# A nanobody against an Hpt domain

The surface this nanobody covers is mostly helical, with small nonpolar side chains lying among charged ones and loops along its edges. It belongs to an Hpt domain-containing protein from a Planctomycetota bacterium.

Target sequence: MQTATEYLYSCLGTDPDLQDIVALFVDEMPQRIQTILQQLESGHWAALRRSIHQLKGSAGSHGFEEISPCAAAVEQSILQGASEDQIRKGVEELVDLCRRVRAGGPPTAFGHSANRSTVDADCRPC

Starting nanobody: EVQLVESGGGLVQAGGSLRLSCVASGITFGEGWMAWYRQPPGNERDWVATIRSNPTVYADSVKGRFTVSRDNAKNTLYLQMNSLEPEDTATYYCWDASHIIWGQGTLVTVSS

Co-folded model of the target and the binder:
């Protein structure tokens, strides 16, 4: 049974060794978004590409595996000389996704996933 | 009530082809990102491909062999898989960024 969610969680978000580092990445995301949007508005394409490239790497290393490919597509559109409108739409969709990152894990996990072979069938890929 | 349902998985010999479908119900596909992922037996999930408009991006291990496309009129995302190899054996999932929702998965088994 699929249920739509509003938030994106890292596959490392509840790992005892890594959850604090993931939480810091999530806390920094609003400033990263603001920087990206300022670069887009100012037409600073090279700076925008670098910020998107850094997001691609950083999101992946913090276990937000859905973000990195989207960032890669935006970076590639900039490198291929896509129109300003196409770059803007891609960046806006990427930012919308990034605004949905949250620390921790999905709300259905009260610290125990007691019967979770069926959870694996429902789980986000990690 | 919002659902993504994958289909088209099955057993195929190495070198063969399969086409997977992911049909949405309860939503209409928008302009946002969609993707295919896969989880090999006993292993972590791997990204396969991501599409919104141009460009479509693919994992290096599937470039040239797999093609993602979508038909918004049918609310369907496709994955055409050619030149299949045993390492492509996995459960394949589709993902929609607009609703942050996963499908239930379809199993692909590639035999030697």
């Amino acid at each position: 049974m699929q249920t739509a969610t509003e938030y994106l969680y890292s596959c490392l978000g509840t790992d005892p060794d890594l959850q604090d580092i993931v939480a810091l990445f999530v806390d920094e995301m609003p400033q990263r978004i603001q920087t990206i949007l300022q670069q887009l508005e100012s037409g600073h394409w090279a700076a925008l590409r670098r910020s998107i490239h850094q997001l691609k790497g950083s999101a992946g290393s913090h276990g937000f595996e859905e973000i990195s490919p989207c960032a890669a597509a935006v970076e590639q559109s900039i490198l291929q000389g896509a129109s300003e409108d196409q770059i803007r739409k891609g960046v806006e969709e990427l930012v919308d996704l990034c605004r949905r990152v949250r620390a921790g894990g999905p709300p259905t996990a009260f610290g125990h996933s007691a019967n979770r072979s069926t959870v694996d069938a429902d789980c986000r890929p990690c | 009530e919002v659902q993504l349902v994958e289909s088209g998985g099955g057993l195929v010999q190495a070198g063969g082809s399969l086409r997977l479908s992911c049909v949405a119900s309860g939503i209409t596909f928008g302009e946002g990102w969609m993707a295919w992922y896969r989880q090999p037996p006993g292993n972590e999930r791997d990204w396969v491909a991501t599409i919104r408009s141009n460009p479509t991006v693919y994992a290096d291990s599937v470039k040239g062999r797999f093609t993602v496309s979508r038909d918004n009129a049918k609310n369907t995302l496709y994955l055409q898989m050619n030149s299949l190899e045993p390492e492509d054996t996995a459960t394949y999932y589709c993902w929609d960024a607009s609703h942050i929702i996963w499908g239930q998965g379809t199993l692909v088994t590639v035999s030697s």

Residues are numbered sequentially along each chain, not by an antibody convention. Every structure here is a model, and every binding outcome is predicted from it rather than measured. Each mutant is made from, and compared with, the best design so far, called the reference.

## The helical face

Q: How is predicted binding affected by S53F together with S98R?

A: Positively, and both mutations enter the reference. In CDR3, R98 keeps serine's backbone hydrogen bond to target R100 and adds a salt bridge with target E93. Position 53, in CDR2, has no stable contact before or after. The new charge pair is a plausible cause, but neither mutation is tested alone.

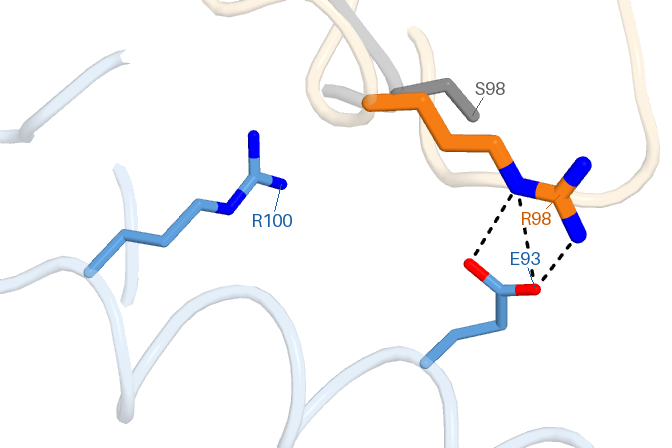
S98R beside target E93 and R100, with the old side chain gray, the new one orange and target residues blue. Throughout, dashed lines are the polar contacts of just the one model drawn; a bond that most other predictions lack is treated as absent in the text.

Q: Does W33I give better predicted affinity than the reference has?

A: No, far poorer. In CDR1, W33 lies against target C70, A73, V74 and E93. The mutant cannot be placed reliably, so its contacts are unknown, but isoleucine is probably too small to cover this patch as the broad ring does.

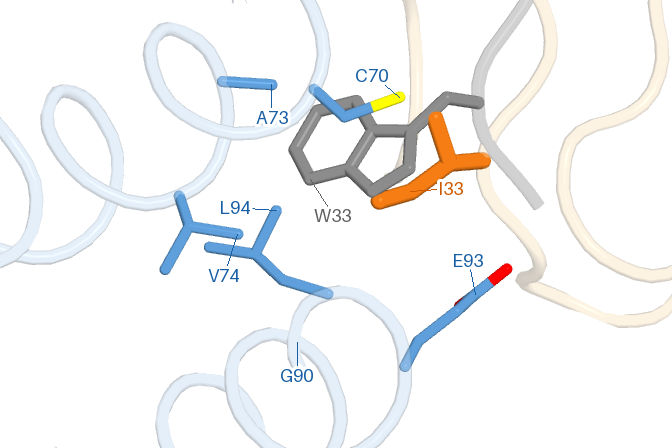
W33I with target C70, A73, V74 and E93.

Q: What binding outcome is expected from R52Y?

A: Likely an improvement, and Y52 joins the reference. This CDR2 residue rests on target K89 and E93, as arginine did, while binder W33 now reaches target G90 and binder F53 reaches target K89. A neutral ring may sit more comfortably beside that lysine than another positive charge does.

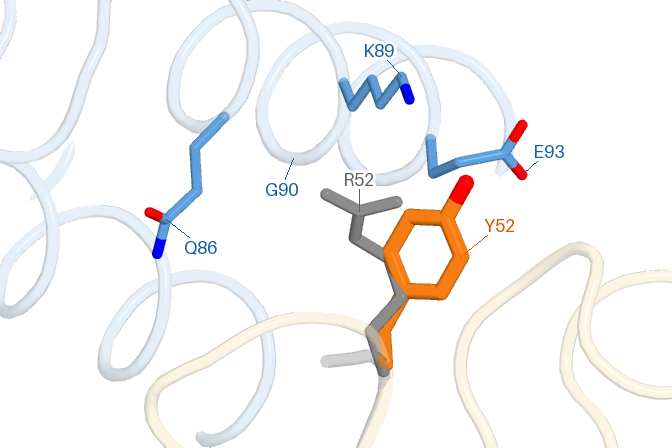
R52Y with target K89, G90 and E93.

Q: How do G32D and F53H together affect modelled binding?

A: Very negatively. In the reference, G32 of CDR1 grazes target E93 and F53 leans on target K89. The mutant has no dependable bound model. Aspartate might repel the glutamate, or histidine might pack less well, and the two effects cannot be separated.

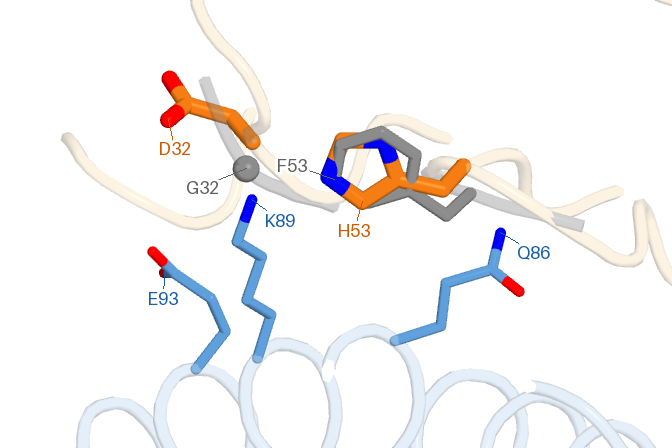
G32D and F53H with target Q86, K89 and E93.

## CDR3 and the target's N-terminal loop

Q: Does A97S with I100A raise predicted affinity?

A: No, it lowers it greatly. Binder S97 keeps the backbone hydrogen bond to target R100 but loses alanine's contact with target L97. Binder I100 nestles against target Y7, L8 and R100, whereas A100 meets only target E6. Binder F53 gains target Q86. Either mutation could be responsible.

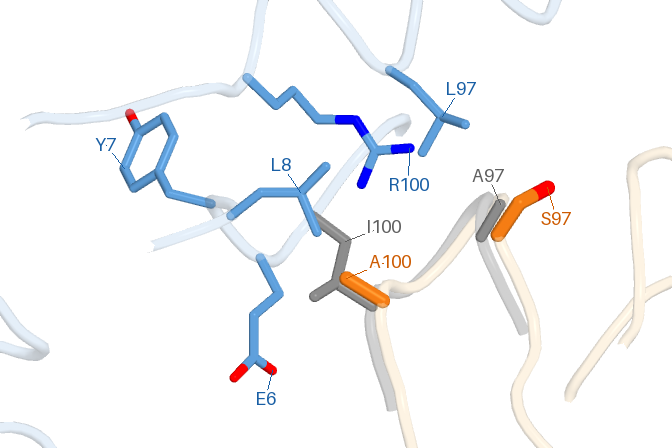
A97S and I100A with target Y7, L8, L97 and R100.

Q: What should we expect from I100A alone?

A: Binding is likely much impaired. Alanine again trades target Y7, L8 and R100 for E6, and binder F53 again gains target Q86. This mutation therefore suffices for a large loss, presumably because a methyl group cannot fill isoleucine's space. The effect of A97S stays unresolved.

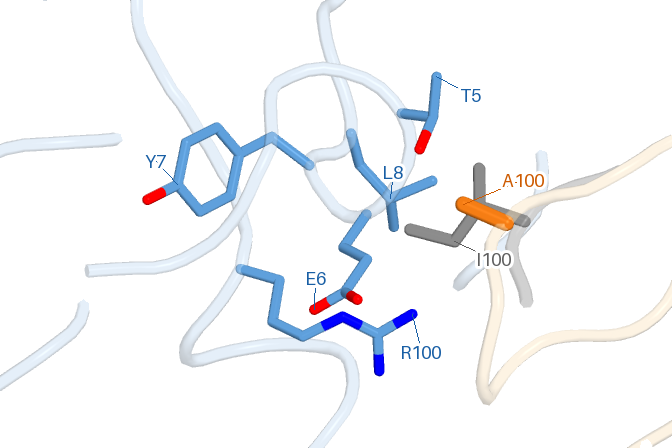
I100A with target E6, Y7, L8 and R100.

Q: How does predicted binding respond to I100S?

A: Negatively. Serine gives up isoleucine's packing, but touches target E6 and hydrogen bonds to that residue's backbone and to target R100. Binder R98 loses its own backbone bond to target R100. The new polar contacts may explain why the drop is smaller than with alanine.

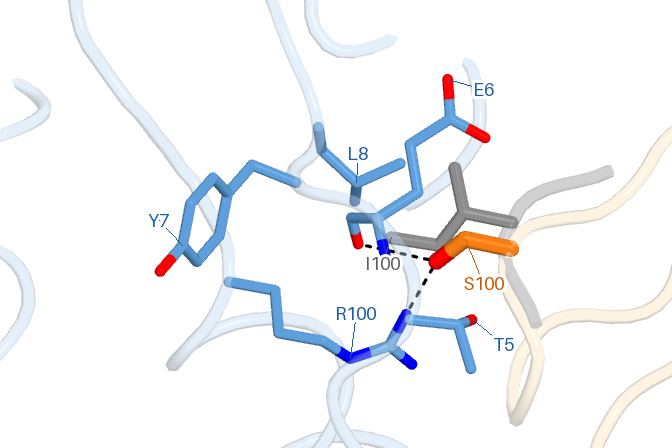
I100S with target E6, Y7, L8 and R100.

## The CDR2 and CDR3 flanks

Q: Is affinity predicted to rise with G32S and P55V?

A: No, it falls sharply. S32 loses glycine's faint contact with target E93. In CDR2, V55 keeps proline's partners, target Q76 and S77, and adds A73.

The surroundings also shift. Binder E31 forms a salt bridge with target K89, and F53 reaches target Q86. Y52 leaves target E93 and hydrogen bonds to the backbone of target G90, while binder T50 and V57 both lose target P69. New contacts evidently do not guarantee a better design.

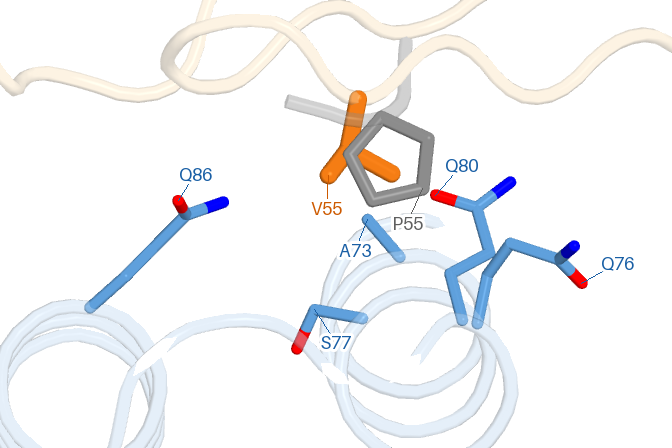
P55V with target A73, Q76 and S77.

Q: What is the expected outcome of P55V with A97S?

A: Likely much weaker binding. Here V55 touches target A73 in place of Q76 and S77, and S97 again loses target L97 while keeping its backbone bond. Binder T50 and V57 come off target P69, and F53 comes off target K89. The shared P55V is a suspect, though pairs cannot establish that.

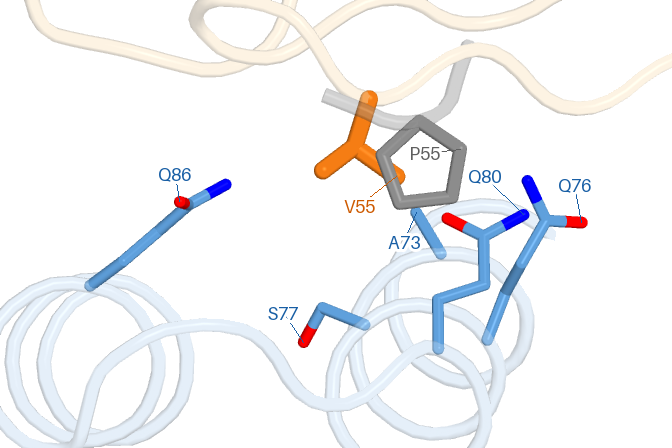
P55V near target A73, Q76, S77 and Q80.

Q: How is computed binding affected by G32S with I100A?

A: Very negatively. S32 brushes target E93 much as glycine does. A100 exchanges isoleucine's partners for target E6, and binder F53 picks up target Q86. Since I100A alone is already so costly, we learn little about G32S.

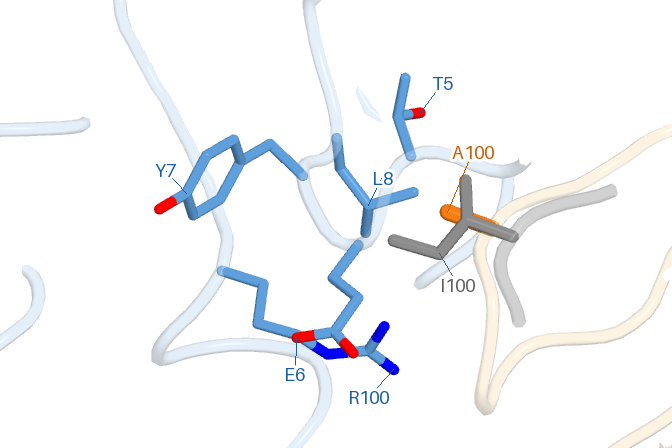
I100A near target E6, Y7, L8 and R100.

Q: Does P55V by itself give better predicted affinity?

A: No, far poorer. Valine holds target Q76, gains A73 and loses S77. Hydrogen bonds appear from binder Y52 to the backbone of target G90 and from the backbone of binder T56 to target Q76, yet V57 again leaves target P69. Proline's ring restricts the backbone and may hold CDR2 in a shape that seats its neighbours.

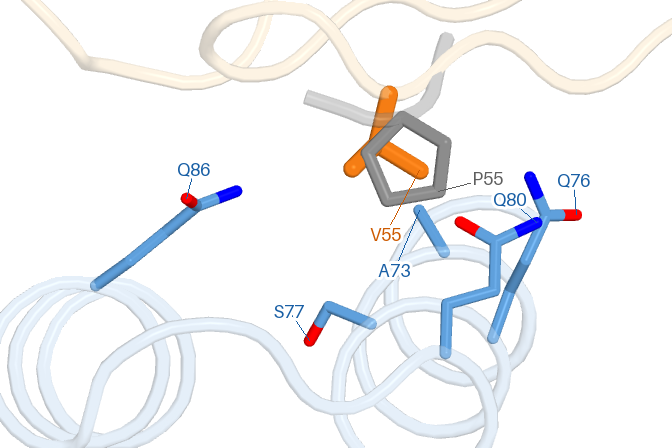
P55V beside target A73, Q76 and S77.

Q: Where is I100Y expected to leave binding?

A: Far below the reference. Tyrosine retains target L8 and R100, adds E6 and L97, and hydrogen bonds to target R100. However, it loses target Y7, and binder framework residue W102 loses target E66. The large ring may not fit without disturbing nearby packing.

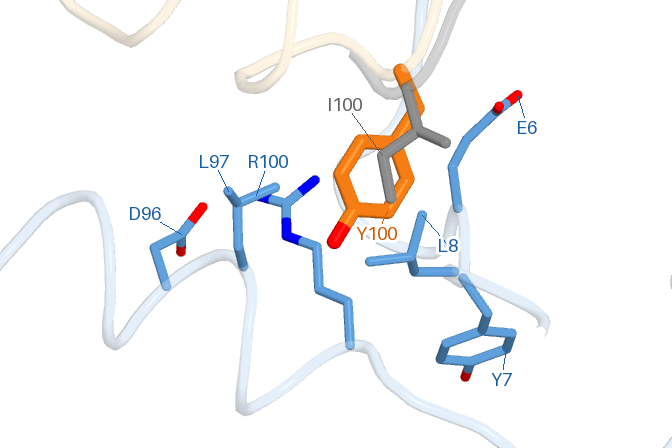
I100Y with target E6, Y7, L8, L97 and R100.

Q: How is predicted binding affected by R98K?

A: Hardly at all, and the reference keeps R98. Lysine preserves both the salt bridge with target E93 and the backbone bond to target R100, suggesting that either positive side chain serves. Added contacts, binder E1 with target M1 and binder F53 with target Q86, bring no clear benefit.

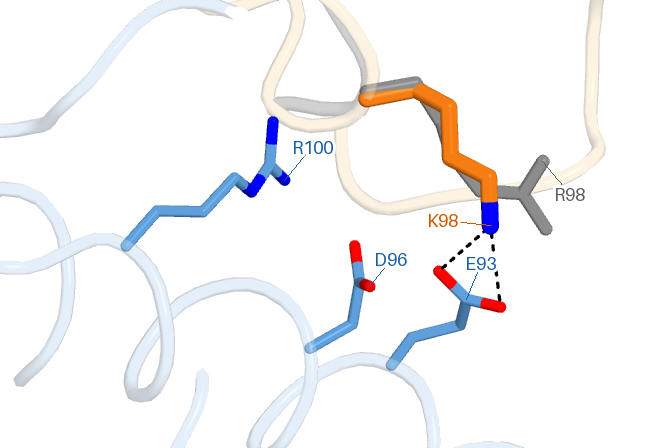
R98K with target E93, D96 and R100.

Q: Does combining P55V and I100A improve modelled affinity?

A: No, it is much poorer. The pair removes the proline facing target Q76 and S77 and the isoleucine facing target Y7, L8 and R100. The complex is too uncertain to read new contacts from, but the result agrees with each single mutant.

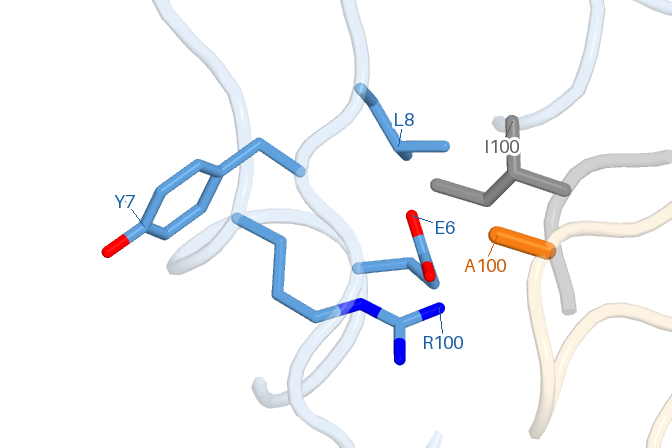
I100A beside target E6, Y7, L8 and R100.

Q: What is the binding forecast for P55I?

A: Likely severe impairment. Isoleucine keeps target S77 and swaps Q76 for A73. The Y52 and T56 hydrogen bonds seen with P55V alone return, and binder V57 once more loses target P69. This supports the inference that loop shape matters more here than nonpolar bulk.

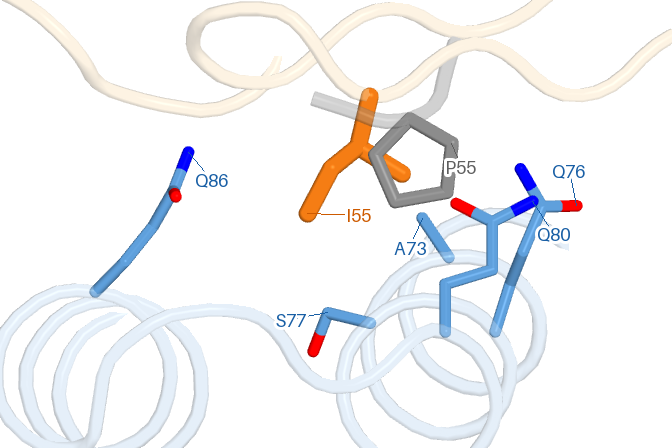
P55I with target A73, Q76 and S77.

## CDR3 at the edge of the site

Q: How does I101F affect predicted binding?

A: It doesn't, really, so I101 stays. Isoleucine only skims target Q2, and phenylalanine finds no lasting partner, so this side chain probably contributes little. Binder Y37 gains packing against target E65, and F53 against target Q86, without evident reward.

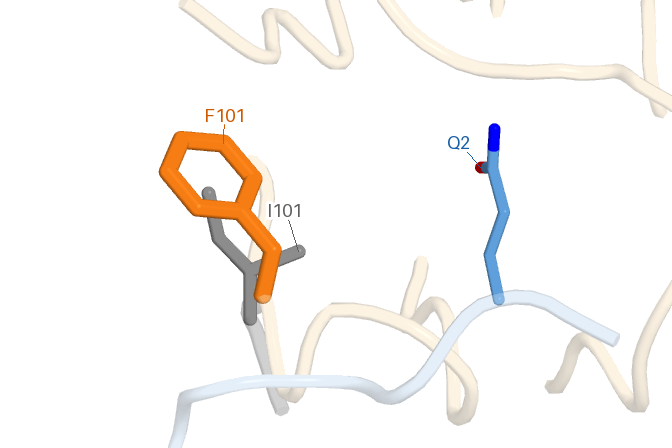
I101F with target Q2.

Q: Does I100V give better predicted affinity than the reference has?

A: No, poorer. Valine keeps target L8 and R100 but trades Y7 for E6. Binder A97 loses its backbone bond to target R100, while Y37 gains packing against target E65. Every modelled replacement with readable contacts at this position misses target Y7, so isoleucine's particular length and shape seem to matter.

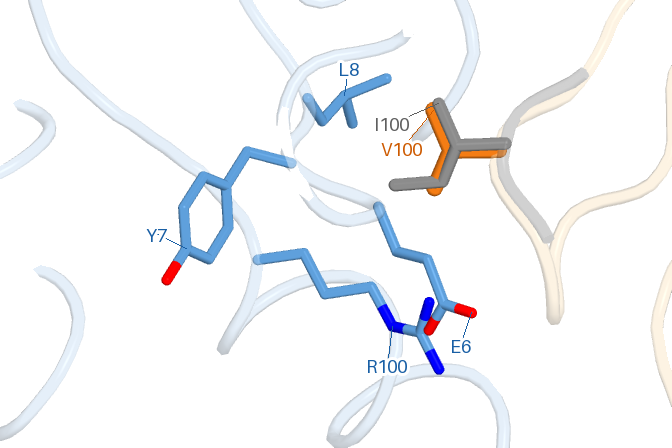
I100V with target E6, Y7, L8 and R100.

## The whole interface

The best design carries R52Y, S53F and S98R. Its interface is modelled with confidence, and it is predicted to bind far better than the starting nanobody.

Final sequence: EVQLVESGGGLVQAGGSLRLSCVASGITFGEGWMAWYRQPPGNERDWVATIYFNPTVYADSVKGRFTVSRDNAKNTLYLQMNSLEPEDTATYYCWDARHIIWGQGTLVTVSS

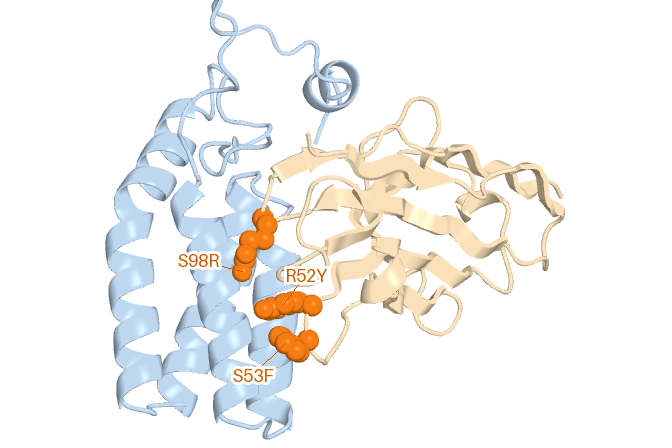
The final complex, with the target pale blue, the binder pale orange and the R52Y, S53F and S98R side chains as orange spheres.

On the helical face, the predictions favor a broad tryptophan at binder position 33 over target C70, A73 and V74, and tyrosine over arginine at 52, beside target K89 and E93. Arginine or lysine at 98 pairs with target E93, although the benefit of R98 is never separated from that of F53. On the flanks they favor proline at 55, against target Q76 and S77, and isoleucine at 100, against target Y7, L8 and R100. Position 101 accepts either isoleucine or phenylalanine.

They argue against reducing W33 to isoleucine, putting branched side chains at 55, or making position 100 smaller, polar or aromatic. G32D, G32S, F53H and A97S appear only in unfavorable pairs, so they call for caution, but their individual effects remain unknown.